Student: The target is a DUF2116 family Zn-ribbon domain-containing protein from Bacteroidota.

Target sequence: MTLKRCQECEREILGRTDKKYCSDMCRNNYNNRERSKEHQIVRQINCMLLRNRKILSRLLTSKVSKISRNKLMEQGFHFGYCTSTYTTRKGETYLFCYEYGFLELADGQFCLVKRAEQY

Starting minibinder: QNLANAKLLFEGAADDVPFYLYETPDGRYIIRYFREDEPDRTTLIDVPADEDPLDALLETVDIVEAQ

The predicted pose of the binder on its target:
């Protein structure tokens, strides 16, 4: 009989050698904590996407279609985060945070658009 | 110039001029814009068949901004 330790509480497990947990409580606690770690990353990224979307929405509602990189950074914009992309025939690639898109122009400003499609 | 049954795809803006890009049922693209203080004076631009509609929208915004 090989003695094993619970993956959650590290107490000895008696009985079958294939057990990972000493109890249902420890198994549930371990699994809940592992799922929480995975969900934390998704929530953090989604918060950045939602922040970007709010910034773009506010600017376009105020009829601002072009804005400098520095002014976007001042509002807390996260340039590397998008939900999708669209590349035009001329090769311009718009990045979209949900329905709001941004494109870096040759002069360093960003062009803003909104698409009507829902995701 | 007929927007009946056209689907709105994209919106943009330049100063006080909103821009709208539509797809018609037969797959053509139309850009509509107007000055907010003259909403009854709408301009419609047919996008050429060989041009990407977002490229055309950006060009139109640039032209209006230069005026």

Tutor: All structures and binding effects here are model predictions, so experiments might show something different.

Student: The first mutant combines Asp55Ser and Leu58Met in the binder's first helix. What happens?

Tutor: There is a large predicted gain, and this mutant becomes the reference. Asp55 hydrogen-bonds to the target's Thr88 and Lys90 backbone. Serine gives up the backbone bond, keeps Thr88 and adds a bond to Glu92. Leu58 touches the target's Leu105 and Cys111, whereas methionine lies against Cys111 and Val113. Nearby, binder Phe10 trades the target's Phe96 for Tyr86 and Val113. This pair alone cannot tell us which swap matters more.

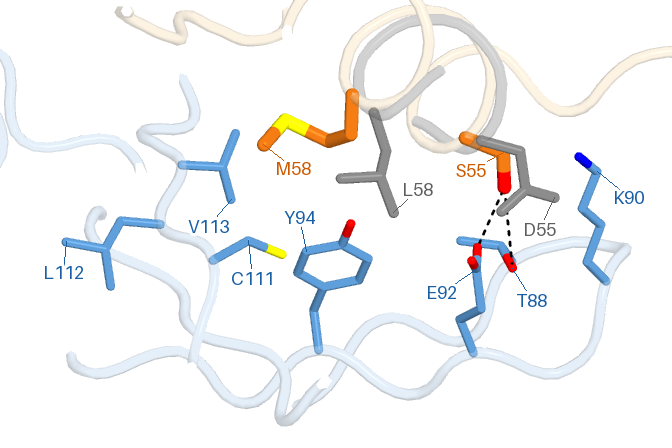
Asp55Ser and Leu58Met, with old side chains in gray, new ones in orange, and target residues including Thr88, Glu92, Cys111 and Val113 in blue. Only one of the repeated predictions is pictured each time, with dashes for its possible hydrogen bonds; the text follows the consensus of the predictions, so the two can differ.

Student: What about Ser55Asp on its own?

Tutor: Predicted affinity is lower, so Ser55 stays. Aspartate recovers the bond to the target's Lys90 backbone but loses the one to Glu92. A hydroxyl can donate a hydrogen bond to that glutamate, while another carboxylate would tend to repel it. Serine therefore seems to account for at least part of the earlier gain.

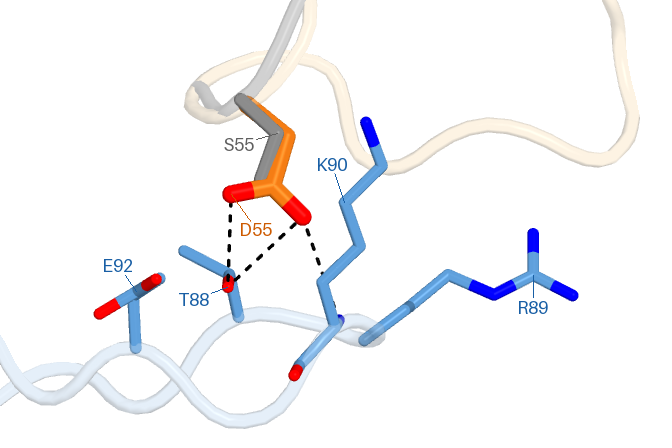
Ser55Asp beside the target's Thr88, Arg89, Lys90 and Glu92.

Student: How does Pro53Leu fare?

Tutor: It is expected to reduce affinity sharply, and no reliable binding pose emerges. Pro53 only grazes the target's Tyr86 and Arg89, so its contacts don't explain the loss. It does begin the binder's helix, where its rigid ring may help position the neighboring interface residues.

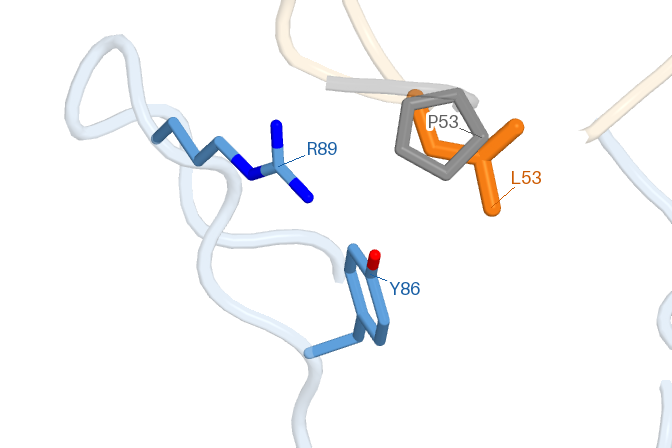
Pro53Leu laid onto the reference pose, near the target's Tyr86 and Arg89.

Student: And Asp15Tyr with Asp52Glu, both in binder loops?

Tutor: Predicted binding is reduced, and the binder shifts on the target. Position 15 exchanges a backbone hydrogen bond with the target's Lys63 for contacts with Leu105 and Asp107. Asp52 hydrogen-bonds to the target's Tyr86 and Arg89 backbone, but the longer glutamate finds no lasting partner. Binder Glu36 also loses its salt bridge to Lys63. The new contacts apparently fail to compensate, though either swap could be responsible.

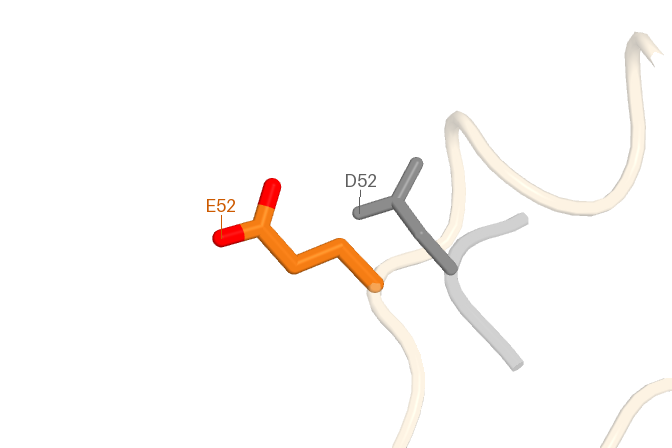
Asp52Glu, with the old binder laid onto the new pose and no target residue close enough to draw.

Student: What does Asp50Gly do in the loop before the helix?

Tutor: Predicted binding is essentially unchanged, so the reference keeps Asp50. The aspartate hardly reaches the target's Arg89. Glycine hydrogen-bonds to that arginine through its backbone, while binder Ala49 and Glu51 lose their equivalent bonds. The loop seems simply to hold Arg89 in another way.

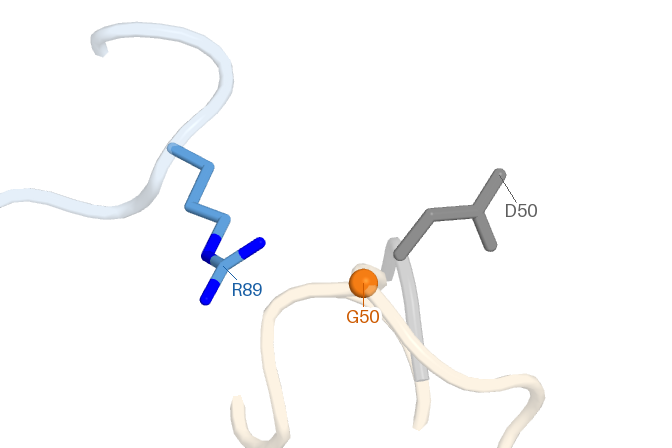
Asp50Gly next to the target's Arg89.

Student: Suppose we pair Leu8Pro with Asp15Glu?

Tutor: That gives a predicted loss. Leu8, in the binder's first strand, rests against the target's Ala116, which proline only brushes. Glu15 lacks the backbone bond that Asp15 makes with the target's Lys63. Proline generally fits strands poorly, but contacts weaken at both sites, so neither swap can take the blame alone.

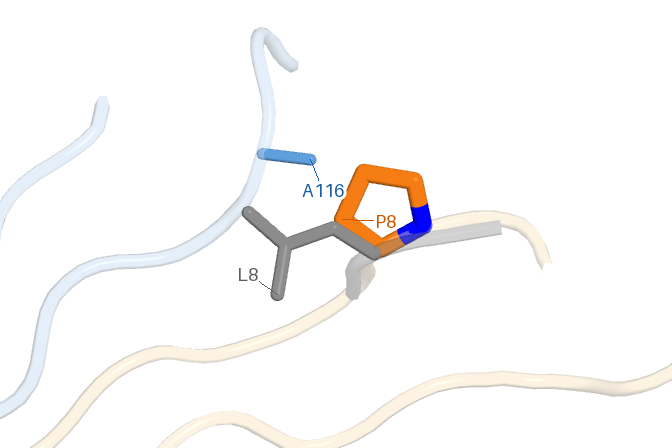
Leu8Pro near the target's Ala116.

Student: What is the effect of Glu36Thr?

Tutor: The swap is expected to reduce affinity. Glu36 reaches from a binder loop to form a salt bridge with the target's Lys63, whereas the short, neutral threonine makes no stable contact. Binder Asp52 also loses its bond to the target's Tyr86. The missing charge pair is the simplest explanation.

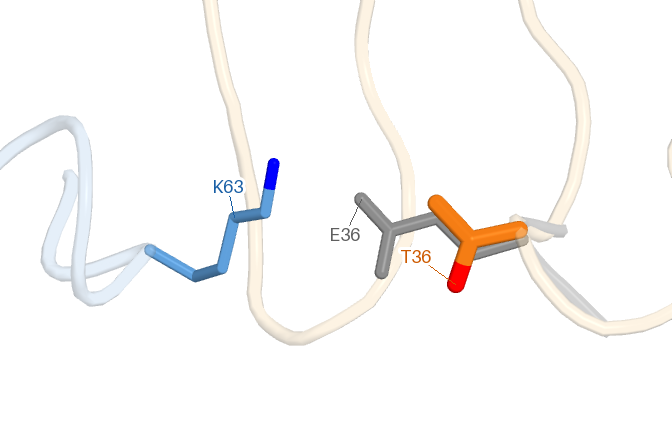
Glu36Thr and the target's Lys63.

Student: How about Gly12Val in the first strand?

Tutor: Predicted affinity is higher, making this the new reference. Glycine has no steady contact with the target, while valine nestles against its Ser65 and Val113. Binder Phe10 also regains contact with the target's Phe96. Having a side chain here may both fill space and steady the strand, since glycine leaves a backbone unusually flexible.

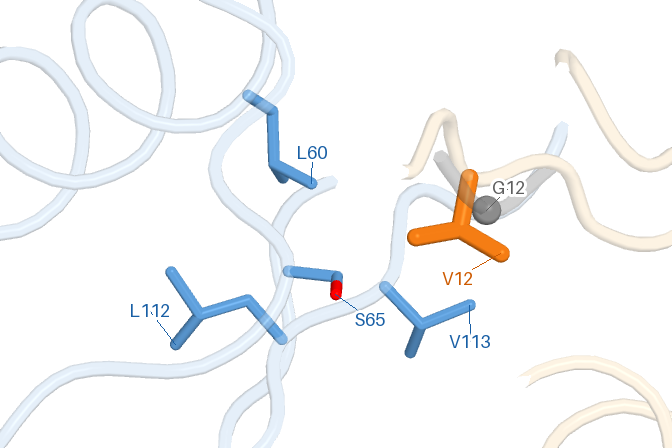
Gly12Val among the target's Leu60, Ser65, Leu112 and Val113.

Student: What comes of Asp50Gly together with Met58Tyr?

Tutor: There is no clear predicted change, and neither is kept. Gly50 again bonds to the target's Arg89. Tyr58 keeps methionine's contact with the target's Cys111, reaches Lys66, and hydrogen-bonds to the backbones of Ser65 and Leu112. However, both it and binder Val12 lose touch with the target's Val113. The new polar bonds may merely offset the lost hydrophobic packing.

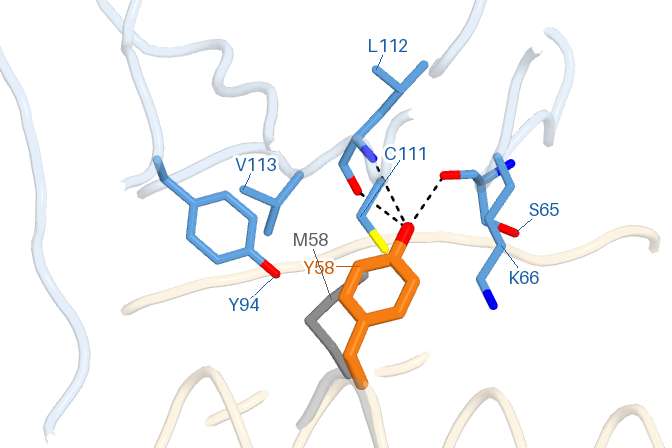
Met58Tyr with target residues including Ser65, Lys66, Cys111, Leu112 and Val113.

Student: And Ser55Asp, now that Val12 is present?

Tutor: Again there is a predicted loss. Aspartate bonds to the target's Thr88 and Lys90 backbone but forfeits serine's bond to Glu92, and binder Val12 slips off the target's Val113. Seeing this in both backgrounds supports a preference for a neutral hydroxyl beside Glu92.

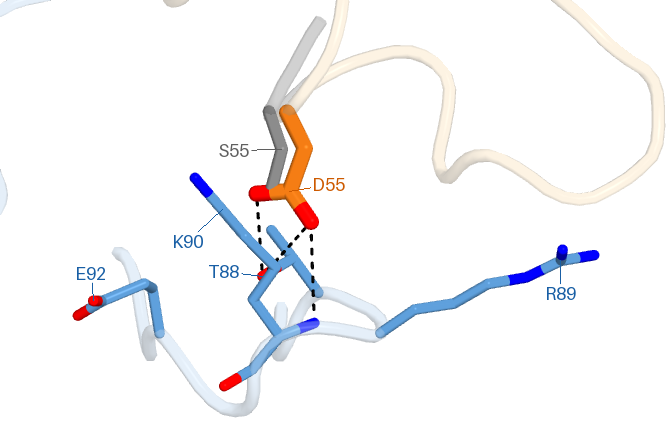
Ser55Asp in the Val12 background, near the target's Thr88, Lys90 and Glu92.

Student: What happens with Glu36Asp?

Tutor: Predicted affinity holds about level, and Glu36 remains. Although shorter, aspartate still forms the salt bridge to the target's Lys63. Taken with the threonine result, this suggests that negative charge matters more here than exact length.

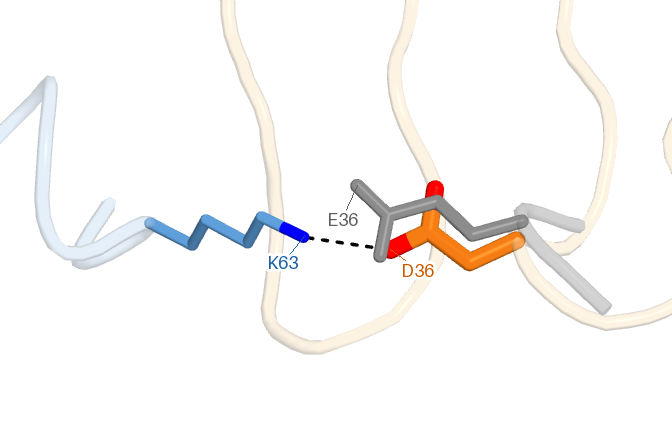
Glu36Asp alongside the target's Lys63.

Student: What about Ala49Ile?

Tutor: Predicted binding is effectively unchanged, so alanine stays. This binder loop position hydrogen-bonds to the target's Arg89 through its backbone, which isoleucine does equally well. The extra hydrophobic bulk finds nothing on the target to touch.

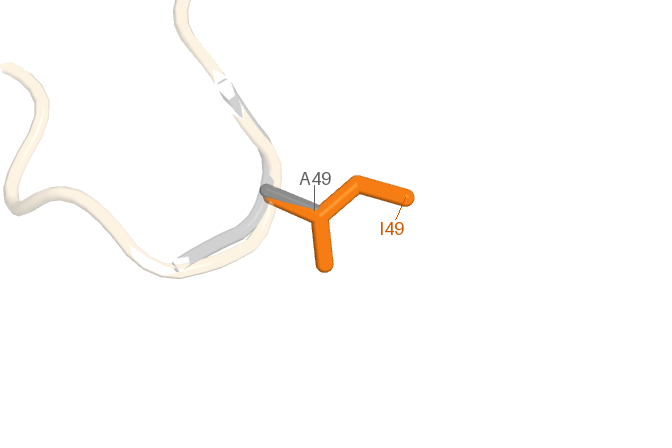
Ala49Ile, with no target residue close enough to draw.

Student: How do Glu11Gln and Leu54Met behave together?

Tutor: Predicted affinity is much lower. In the strand, Gln11 preserves glutamate's backbone pairing and packing with the target's Lys114, though it removes a negative charge near that lysine. In the helix, Met54 keeps leucine's contacts with the target's Tyr86, Tyr94 and Val113 and adds Thr88. Binder Val12 loses Val113. Such modest contact changes don't explain so large a drop or single out either swap.

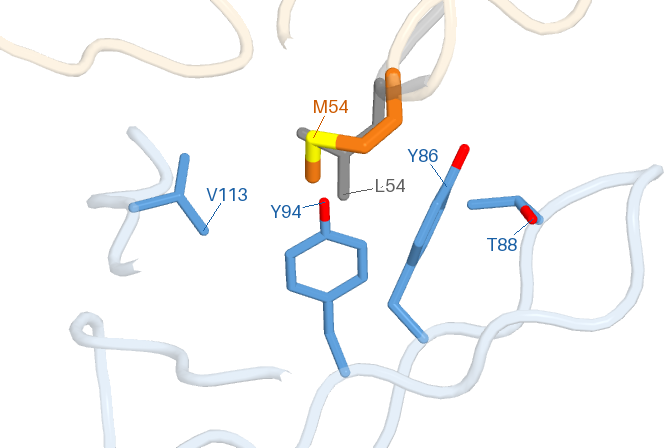
Leu54Met, from the double mutant, among the target's Tyr86, Thr88, Tyr94 and Val113.

Student: And Phe10Ile with Asp52Gln?

Tutor: The pair brings a large predicted loss, leaving no trustworthy pose. In the reference, Phe10 lies against the target's Tyr86, Phe96, Val113 and Arg115, a broad surface that isoleucine might struggle to cover. Asp52 accepts hydrogen bonds from the target's Tyr86 and Arg89 backbone, and glutamine changes both its reach and charge. Either swap could plausibly do the damage.

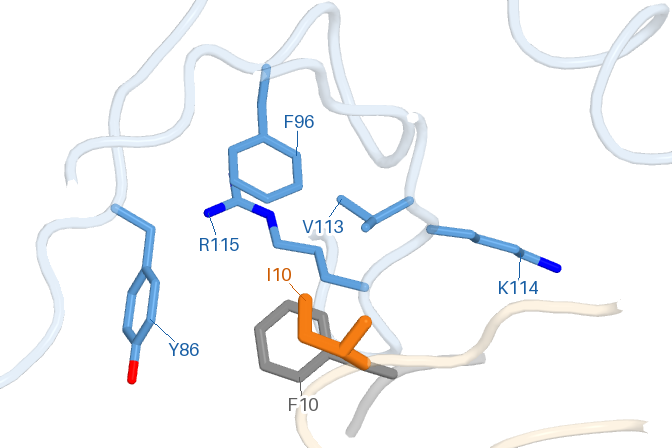
Phe10Ile with the target's Tyr86, Phe96, Val113, Lys114 and Arg115.

Student: Where does Ala13Pro leave us?

Tutor: Predicted binding is reduced. Proline keeps alanine's contact with the target's Lys63 and adds Leu60, but other contacts go. Binder Val12 leaves the target's Ser65, Asp15 loses its backbone bond to Lys63, and Glu59 loses its salt bridge to Lys90. Proline's constrained backbone probably distorts this stretch of the binder's strand.

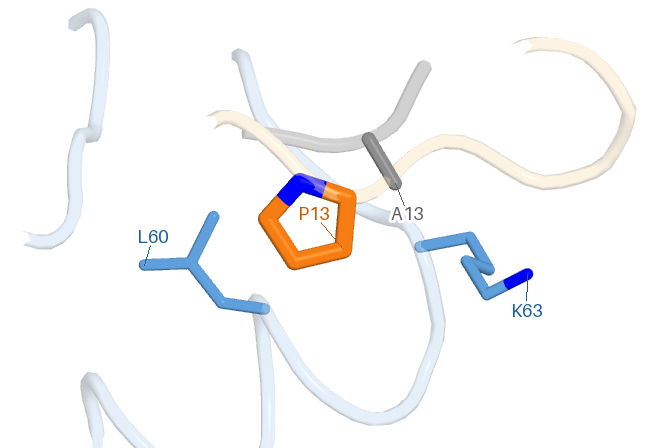
Ala13Pro beside the target's Leu60 and Lys63.

Student: What do Val12Ala and Asp15Asn do?

Tutor: Predicted affinity stays about the same, and the reference stands. Alanine gives up valine's packing on the target's Ser65 and Val113, only skimming Leu60 and Leu112. Asn15 loses the backbone bond to the target's Lys63, while binder Pro18 comes into contact with that lysine. Those lost contacts thus look dispensable. Perhaps replacing glycine matters more than valine's particular shape, although the second swap could mask a cost.

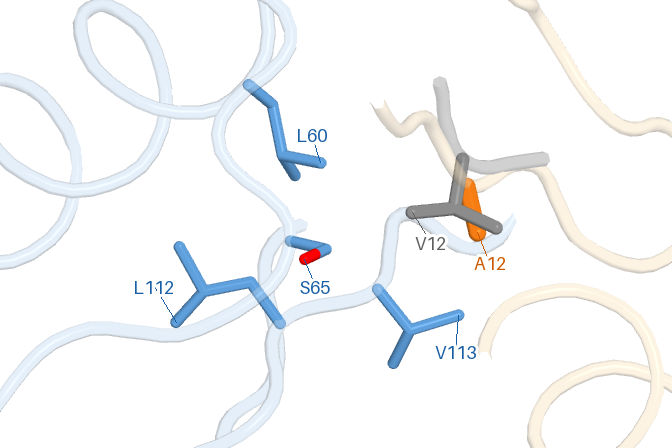
Val12Ala amid the target's Leu60, Ser65, Leu112 and Val113.

Student: How does Leu9Val compare?

Tutor: There is no appreciable predicted gain or loss, so Leu9 is retained. Both residues pair with the target's Ala116 through a backbone hydrogen bond, and valine suits a strand well. Binder Asp50 picks up a backbone bond to the target's Arg89, with no evident benefit.

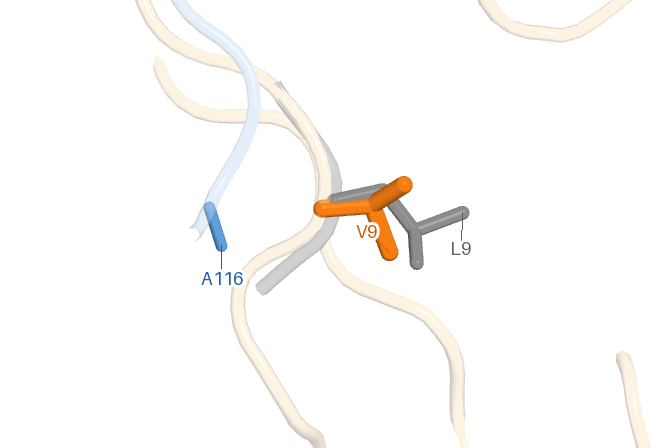
Leu9Val near the target's Ala116.

Student: And Leu54Met by itself?

Tutor: It is expected to reduce affinity greatly, so leucine stays. Methionine still touches the target's Tyr86, Tyr94 and Val113 and adds Thr88, so the contacts alone offer no explanation. Branched leucine may fit this aromatic patch more snugly than a longer, more flexible chain. This swap could be enough to explain the earlier loss alongside Glu11Gln, whose own effect remains unknown.

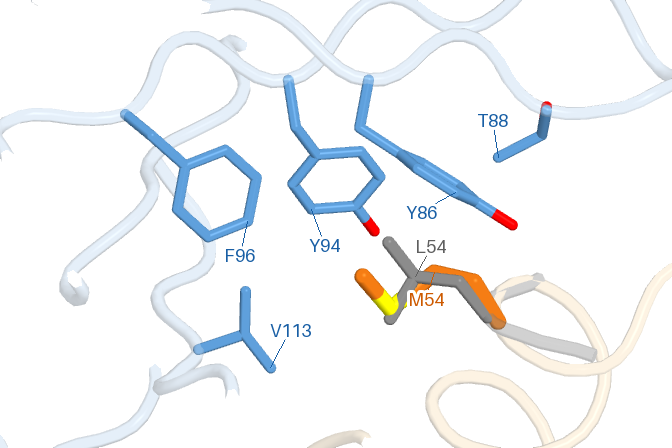
Leu54Met alone, with the target's Tyr86, Thr88, Tyr94, Phe96 and Val113.

Student: Which design is best overall?

Tutor: The one carrying Gly12Val, Asp55Ser and Leu58Met, whose predicted binding is greatly improved over the start, with a confidently modelled interface.

Final sequence: QNLANAKLLFEVAADDVPFYLYETPDGRYIIRYFREDEPDRTTLIDVPADEDPLSALMETVDIVEAQ

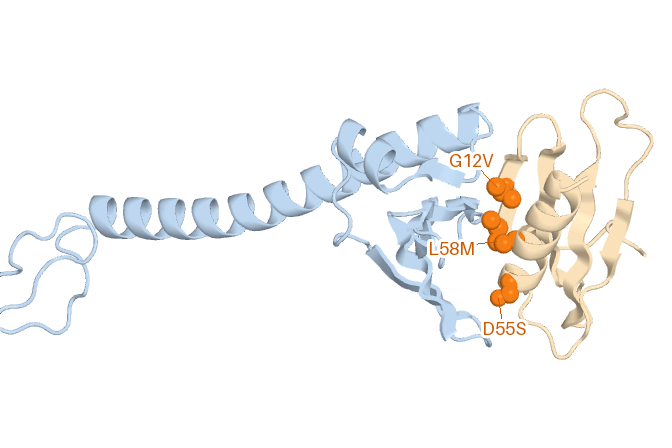
The final complex, with the target in pale blue, the binder in pale orange, and side chains that differ from the start as orange spheres.

Student: So what does this target want from a binder?

Tutor: The predictions favor a strand and a helix that together cover the target's hydrophobic patch around Tyr86, Tyr94, Phe96 and Val113. Binder positions 9 and 11 pair through their backbones with the target's Ala116 and Lys114. Phe10 spans the patch, although its importance is never tested alone. Position 12 does better with valine than glycine, and alanine may suffice. In the helix, position 54 favors leucine, and 55 a small hydroxyl for the target's Thr88 and Glu92. Position 58 seems to accept methionine or tyrosine against the target's Cys111.

Around that core, the predictions favor an acidic residue at binder position 36 for the target's Lys63. The best design also keeps Asp52 bonded to the target's Tyr86 and Arg89, and Glu59 and Asp62 paired with its Lys90 and Lys66. Binder positions 9, 49 and 50, which engage mainly through backbone, tolerate the swaps tried.

The predictions argue against methionine at 54, aspartate at 55, threonine at 36, leucine in place of Pro53, and proline at 13. Proline at 8 and replacements for Phe10 or Asp52 also warrant caution, though that evidence comes only from paired swaps.